The binder covers a largely helical surface of an HTH domain-containing protein from Ligilactobacillus, where leucine and alanine side chains lie among polar and charged ones. It is a minibinder of 63 residues with three helices, and each step edits the best design so far, called the parent sequence. All structures and binding outcomes here come from computation, and none has been measured.

Target sequence: MNVLNYQLFKILTTNDSITVDRLVSELQVSKKTLQKYITSLNEELGEIAEIQEKNQKYYLKVEDYARLAKFQTHYLKTTLDFNNPLKRQAYILLMLIKSKGYMLLDDLSEYLMVSKGTINRDIKEIKLLLKDYDTTIRSVSNNGVMLESKEDCQIAFILLL

Starting binder: MLTEEEREEGFLFLFMYAEQKRQLKKLAKRNGGKDVEKALKAFLEDFPEEHKLMKRYVKEDFS

Here is the predicted structure of the unmutated complex.
């Protein structure tokens, strides 16, 4: 199980359906490579679920929700032990909290040794998580991002709820 | 008092717990809402040391 299969799985579980173009954009792969990942993930899912295409959109048809929840737990256990996008996204949020909510994309890119494009994609994922907690990340000028919450020191506690 | 490494690990698990909760809520919304709490309890039981560290992190940083 690899990082890109986890990202594909996450997108499909959090969206009712998604277009091929959005998947290509979010995963930053070719359409041919996307099909390879879809085939691989379908093989891993087995009879638990199936990724189906309808009207140029993909969706996850779930056969057994209880077994799918256990499958998600397995993915998370696999990702906890290594550098992966989920760990990187957690570090970005933690750095924003420690820096009182403002950082330059250049600084994040340098500290984490990834492109600014990768940082922007990570921020999009963090924003999806923060949406449920009255918190967001805004672009400020050309190269800055700002964590917007009423109390920065409480963001980790808000995530718990 | 937690070390910086322990605080980072506690925050990492808190972030992962929040993401797991978000994913399960989306699935439950599509399927009528059953088993979310059971799945979250199972997730925490699968990571007992990380769960302890997360609770200490929250207690120390928000007390």
């Amino acid at each position: 199980m690899n990082v890109l299969n986890y990202q594909l799985f996450k997108i499909l579980t959090t969206n009712d359906s998604i277009t091929v173009d959005r998947l290509v954009s979010e995963l930053q792969v070719s359409k041919k490579t996307l099909q390879k990942y879809i085939t691989s993930l379908n093989e891993e899912l087995g009879e638990i679920a199936e990724i189906q295409e309808k009207n140029q959109k993909y969706y996850l048809k779930v056969e057994d929700y209880a077994r799918l929840a256990k499958f998600q737990t397995h993915y998370l256990k696999t990702t906890l032990d290594f550098n992966n996008p989920l760990k990187r996204q957690a570090y970005i949020l933690l750095m924003l909290i420690k820096s009182k909510g403002y950082m330059l994309l250049d600084d994040l890119s340098e500290y984490l040794m990834v492109s600014k494009g990768t940082i922007n994609r990570d921020i999009k994922e963090i924003k999806l998580l923060l949406k449920d907690y009255d918190t967001t990340i805004r672009s400020v000028s050309n190269n800055g991002v700002m964590l917007e919450s009423k109390e920065d020191c409480q963001i980790a506690f808000i995530l718990l709820l | 008092m937690l070390t910086e490494e322990e605080r980072e690990e506690g925050f990492l698990f808190l972030f992962m717990y929040a993401e797991q909760k978000r994913q399960l809520k989306k699935l439950a919304k599509r399927n009528g809402g059953k088993d979310v709490e059971k799945a979250l309890k199972a997730f925490l039981e699968d990571f007992p040391e990380e769960h302890k560290l997360m609770k200490r992190y929250v207690k120390e940083d928000f007390s």

## Step 1: Positions 11, 12 and 62

The first step is Phe11Leu+Leu12Ile+Phe62Trp, and the predicted verdict is a large loss. In the binder's first helix, Phe11 rests on target Ala90, Leu93, Leu94, Ile97 and Ala156, and Leu12 on target Lys87. Phe62, in its third helix, meets target Gln154, Ala156 and Phe157. The variant has no reliable placement, so the damage cannot be traced to one edit.

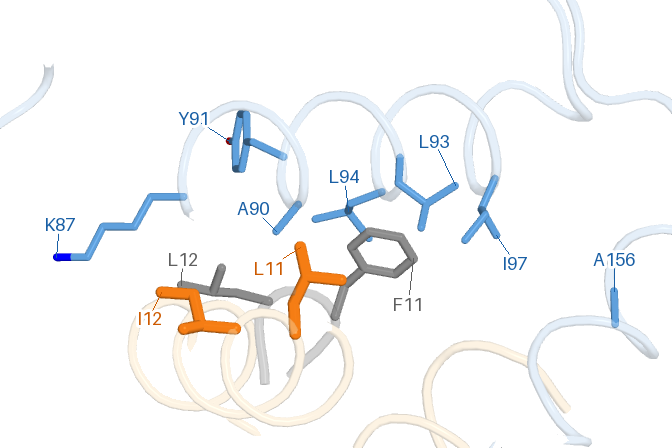
Phe11Leu and Leu12Ile near target Lys87, Ala90 and Leu94, with old side chains gray, new ones orange and target residues blue. Throughout, dashed lines are the polar contacts of just the one model drawn; the description keeps to bonds found in a majority of the models.

## Step 2: Position 11

With Phe11Met alone, the predicted association deteriorates sharply, and again the binder cannot be placed with confidence. Methionine is hydrophobic but flexible, which suggests that the patch around target Ala90 and Leu94 prefers the broad, rigid face of a ring. The starting design remains the parent sequence.

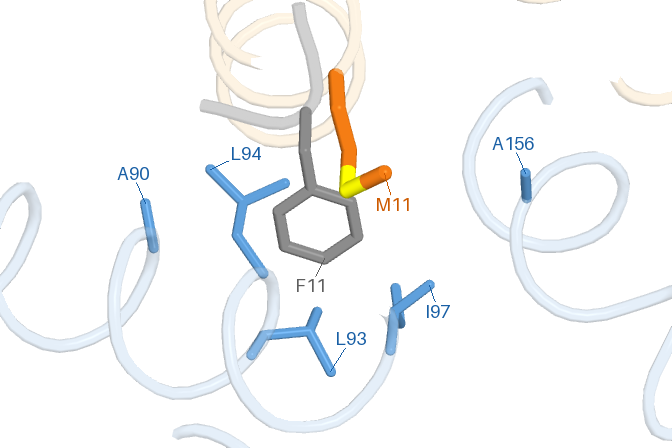
Phe11Met with target Ala90, Leu93, Leu94 and Ile97.

## Step 3: Positions 4, 22 and 43

Predicted binding after Glu4Ser+Arg22Phe+Phe43Tyr improves. Binder position 4 gives up its salt bridge to target Lys98. Phe22 lies on target Leu128 and Leu129 as the arginine did, but offers these nonpolar residues an uncharged ring. In the second helix, where Phe43 had no lasting contact, Tyr43 meets target Ala69 and hydrogen bonds to Thr73. Either ring could help, and all three edits are carried forward.

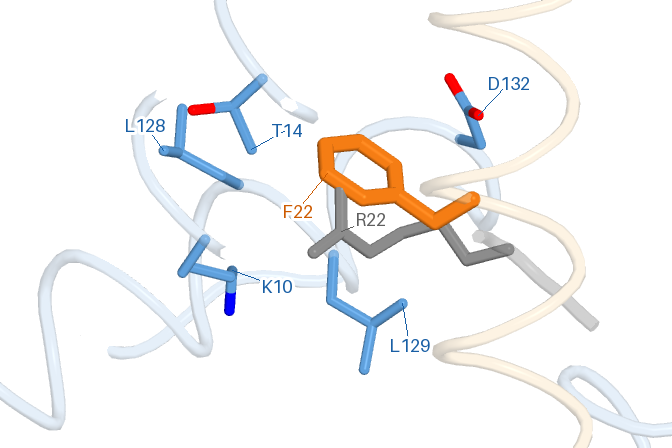
Arg22Phe with target Leu128, Leu129 and Asp132.

## Step 4: Positions 34 and 47

For Lys34Gln+Phe47Tyr, the prediction is a setback. Binder loop position 34 stays off the target with either side chain. Phe47, in the next loop, lies against target Lys70, Thr73 and His74, whereas Tyr47 touches Thr73 and Lys77. Binder Asp46 gains a salt bridge to target Lys70, but binder Met16 loses its packing. The added hydroxyl may shift the ring unfavorably, though it is not tested alone.

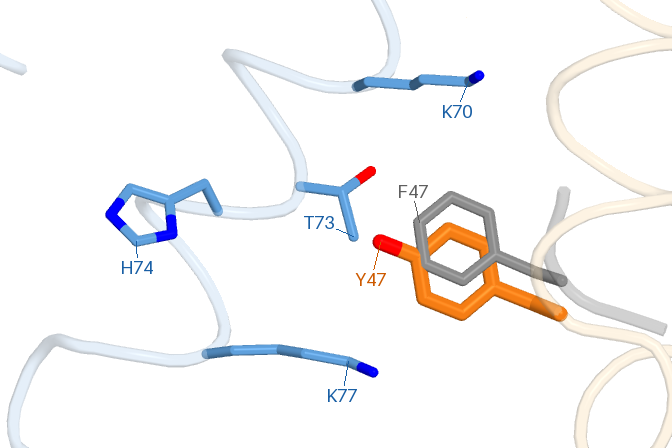
Phe47Tyr with target Lys70, Thr73, His74 and Lys77.

## Step 5: Positions 31, 34 and 42

The complex bearing Asn31Gln+Lys34Gln+Ala42Glu is predicted to be tighter than that of the parent sequence. In the binder's first loop, Asn31 bonded to target Tyr65, while the longer Gln31 reaches the backbone of target Val62. Gln34 now hydrogen bonds to the backbone of target Glu63 and Tyr65, and Glu42 settles against target Ala66, which the alanine only grazed.

Amides suit exposed backbone because they both donate and accept hydrogen bonds. Gln34 made no such bonds in step 4, so its role appears to depend on its neighbors. All three edits are kept.

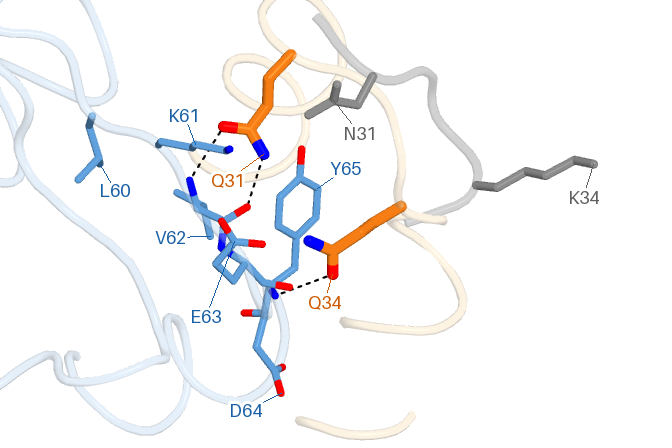
Asn31Gln and Lys34Gln with target Val62, Glu63, Asp64 and Tyr65.

## Step 6: Positions 20, 34 and 58

Introduced into the binder, Gln20Glu+Gln34Tyr+Val58Met compromises the predicted affinity. Glu20, in the first helix, preserves the contacts with target Ala69 and Gln72 but adds a charge. Tyr34 still touches target Tyr65 but forfeits the backbone hydrogen bonds. In the third helix, Met58 retains target Leu160 and loses Ala156 and Phe157. Any of these changes could contribute.

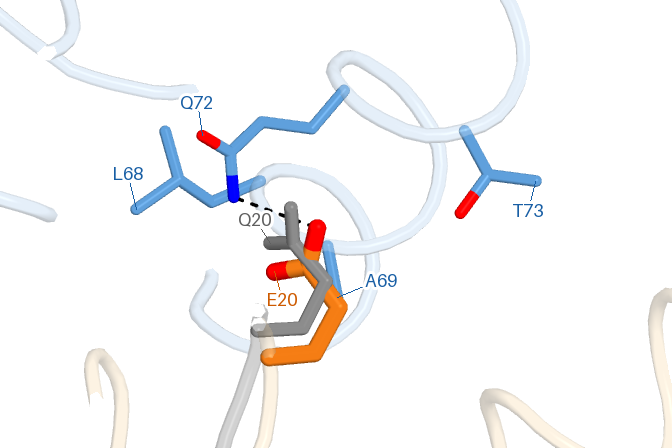
Gln20Glu with target Ala69 and Gln72.

## Step 7: Positions 11 and 27

Next comes Phe11Tyr+Leu27Ile, for which the predicted verdict is a gain. Tyr11 keeps a ring on target Ala90 and Leu94 and adds hydrogen bonds to their backbone, while leaving Leu93 and Ile97. Ile27, late in the first helix, covers target Thr13, Val62 and Tyr65 as leucine did, without its backbone bond to Tyr65. The new hydroxyl is a plausible cause, but the edits are tested only as a pair, and both join the parent sequence.

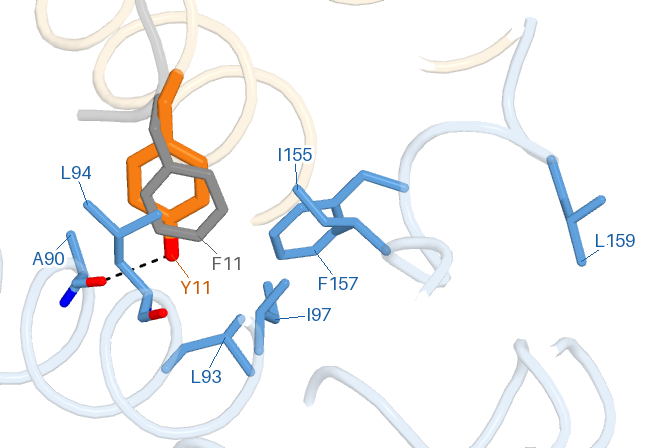
Phe11Tyr with target Ala90, Leu93, Leu94 and Ile97.

## Step 8: Positions 15, 20 and 22

With Phe15Val+Gln20Val+Phe22Pro, all in the first helix, the modelled association deteriorates greatly. Binder Phe15 spans target Gln89, Ala90, Leu93 and Leu129, but the small valine reaches only Ala90. Val20 cannot hydrogen bond to target Gln72, and Pro22 leaves the target's Leu128 and Leu129 for Asp132 and Tyr133. Proline also lacks the amide hydrogen that a helix needs, so distortion may compound the lost contacts.

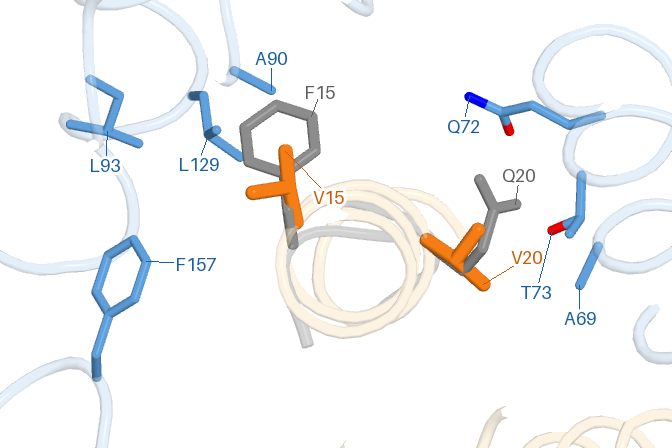
Phe15Val and Gln20Val with target Ala69, Gln72, Ala90, Leu93 and Leu129.

## Step 9: Positions 11, 14 and 15

Computed binding after Tyr11Leu+Leu14Val+Phe15Tyr falls steeply. Leu11 remains on target Ala90 and Leu94 but loses the backbone hydrogen bonds, and Val14 still meets target Phe157. Tyr15 keeps the phenylalanine's partners and adds a hydrogen bond to target Gln89. The contacts alone hardly explain so large a fall, although it fits the earlier losses on removing the ring at binder position 11.

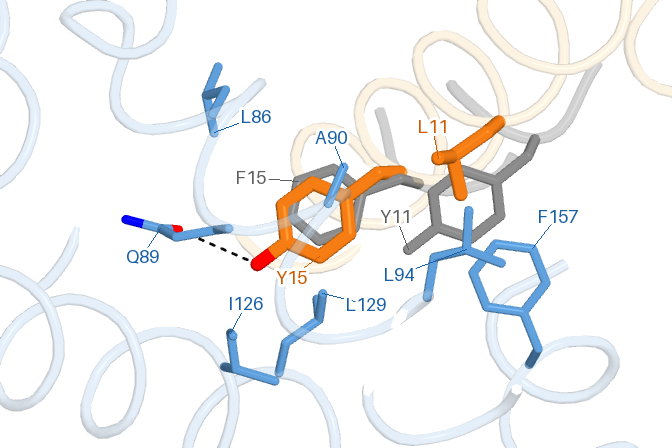
Phe15Tyr and Tyr11Leu with target Gln89, Ala90, Leu94 and Leu129.

## Step 10: Positions 12, 15 and 46

Leu12Ala+Phe15Tyr+Asp46Pro amounts to a major predicted setback, and no dependable arrangement of the complex emerges. Alanine shortens the side chain that rested on target Tyr91, and proline may strain the end of the second helix, where Asp46 only brushed target Lys70. Binder Tyr15 has now appeared in two poor variants, but never by itself.

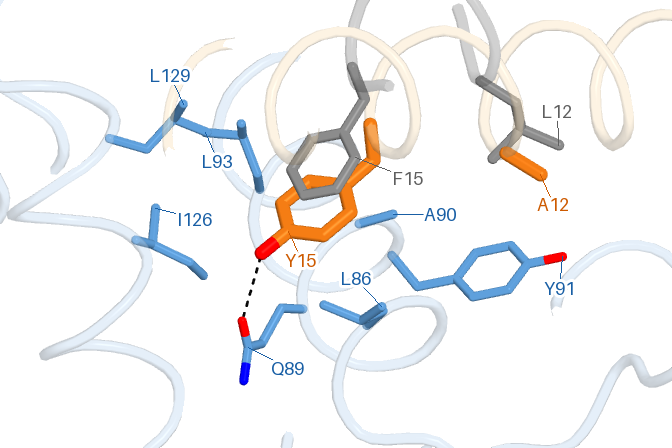
Phe15Tyr and Leu12Ala with target Gln89, Ala90, Tyr91 and Leu93.

## Step 11: Positions 27, 30 and 62

The complex bearing Ile27Phe+Arg30Tyr+Phe62Leu is expected to be much looser than that of the parent sequence. Binder Arg30, at the end of the first helix, hydrogen bonds to the backbone of target Leu12, Thr13, Asn15 and Leu60. Tyr30 merely touches target Asp16. Binder Phe27 extends its packing to target Leu60 and Leu68, while binder Leu62 trades target Gln154 and Ile158 for Phe157. The lost arginine is a likely cause, since one hydroxyl cannot replace a guanidinium group that donates in several directions.

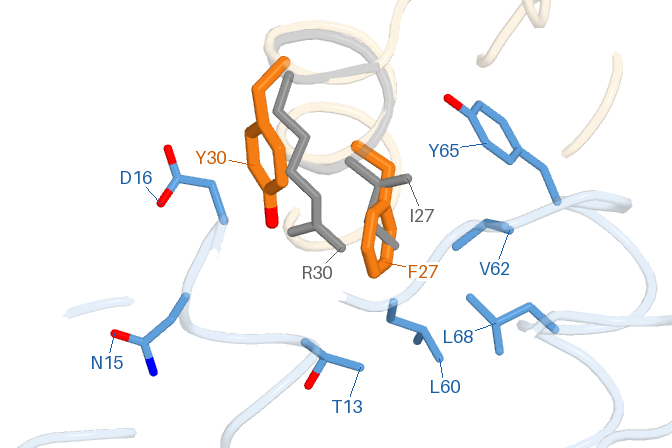
Ile27Phe and Arg30Tyr with target Thr13, Asn15, Asp16, Leu60 and Tyr65.

## Step 12: Positions 8, 28 and 47

Introducing Glu8Met+Ala28Met+Phe47Met severely compromises the predicted affinity. In the first helix, Met8 touches target Tyr91 but lacks the glutamate's hydrogen bond to it, and Met28 puts more bulk against target Tyr65. Met47 loses target His74. Binder Gln34 also loses its backbone bonds to the target, perhaps because Met28 crowds the loop.

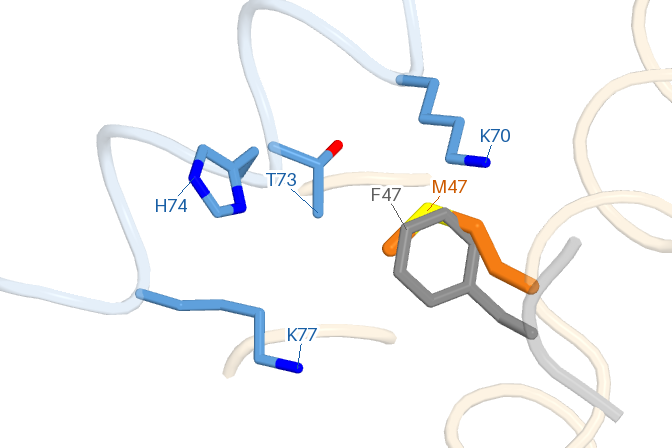
Phe47Met with target Lys70, Thr73 and His74.

## Step 13: Position 18

For the single edit Ala18Leu, the computed verdict is a loss. Ala18, in the binder's first helix, touches target Leu160, whereas Leu18 meets target Leu94, and binder Arg30 loses its bond to the backbone of target Leu12. The larger side chain probably shifts the fit, even though its partners are nonpolar.

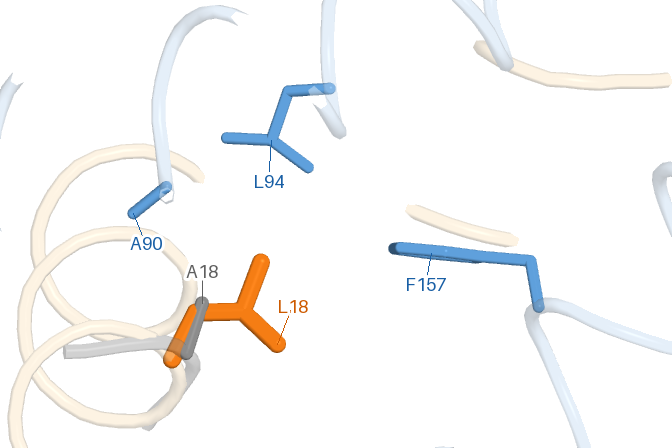
Ala18Leu with target Ala90, Leu94 and Phe157, the old binder laid onto the new pose.

## Step 14: Position 32

With Gly32Ile, the predicted association improves. The glycine, in the binder's first loop, made a backbone hydrogen bond to target Tyr65, while isoleucine has no persistent target contact. Binder Gln31 picks up a bond to Tyr65, but other contacts lapse, including that of binder Arg30 with target Leu60. The contacts do not explain the gain, though a less flexible loop might. The edit is carried forward.

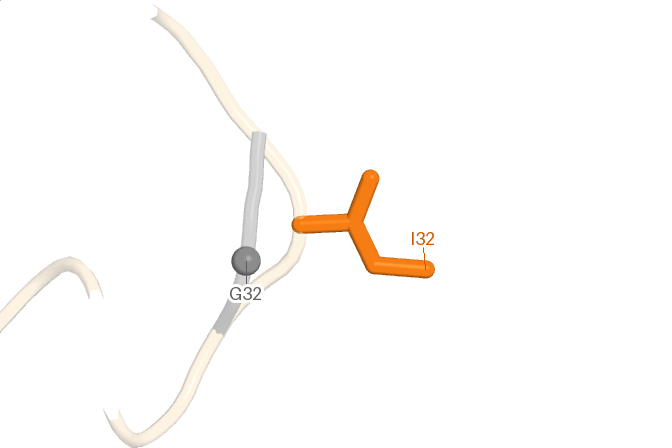
Gly32Ile, with no target residue close enough to be drawn.

## Step 15: Position 19

Predicted binding after Glu19Lys deteriorates. Midway along the first helix, Glu19 forms a salt bridge with target Lys10. Lys19 instead pairs with target Glu125, hydrogen bonds to Gln89 and touches Leu86. These new contacts apparently do not make up for losing the original pair and placing a positive charge near Lys10.

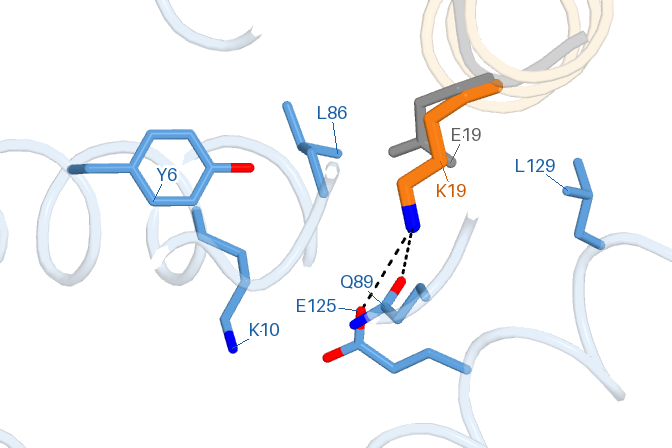
Glu19Lys with target Lys10, Leu86, Gln89 and Glu125.

## Step 16: Positions 8 and 47

For Glu8His+Phe47Gln, the prediction is a severe setback, with the binder's position left uncertain. The edits replace the carboxylate bonded to target Tyr91 and the ring lying on target Lys70, Thr73 and His74. Both positions also changed in step 12, so their separate costs remain unknown.

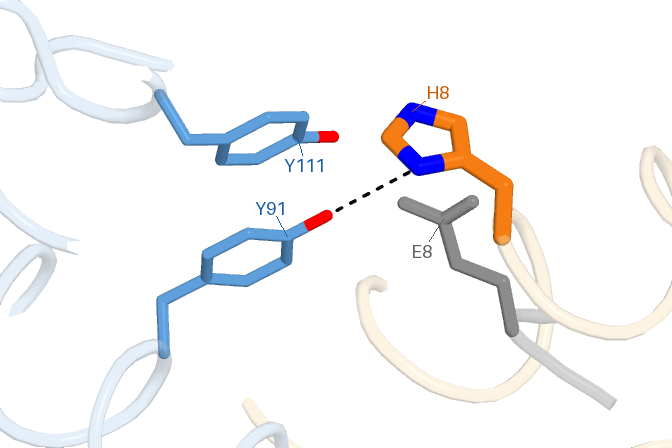
Glu8His with target Tyr91 and Tyr111.

## What the target wants

The best design overall comes from step 14 and carries Glu4Ser+Phe11Tyr+Arg22Phe+Leu27Ile+Asn31Gln+Gly32Ile+Lys34Gln+Ala42Glu+Phe43Tyr. It is predicted to bind far better than the starting design, with a confidently modelled interface.

Final binder: MLTSEEREEGYLFLFMYAEQKFQLKKIAKRQIGQDVEKALKEYLEDFPEEHKLMKRYVKEDFS

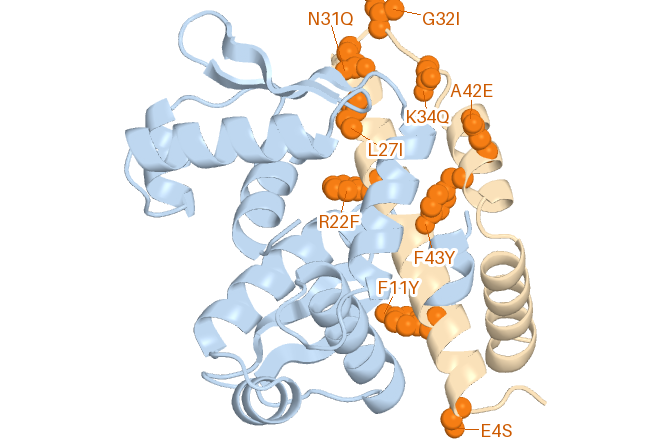
The whole final complex, with the target pale blue, the binder pale orange and side chains that differ from the start as orange spheres.

The predictions favor a first helix that lays aromatic rings on the target's nonpolar surface: Tyr11 on target Ala90 and Leu94, Phe15 on Leu93 and Leu129, and Phe22 on Leu128 and Leu129. Farther along the binder, they favor Tyr43 and Phe47 around target Thr73.

Around this packing, the preferred designs supply matched polar groups. Binder Glu8 bonds to target Tyr91, Glu19 pairs with target Lys10, and Gln20 bonds to target Gln72. Binder Arg30, Gln31 and Gln34 engage the target's backbone. Most of these preferences rest on combined edits and are correspondingly tentative.

The single edits give the clearest guidance. They favor isoleucine over glycine at binder position 32, and argue against methionine at 11, leucine in place of the small alanine at 18, and charge reversal at 19. Less directly, the predictions discourage helical prolines, losing the rings at 11, 15 and 47, and trading backbone hydrogen bonds for added bulk.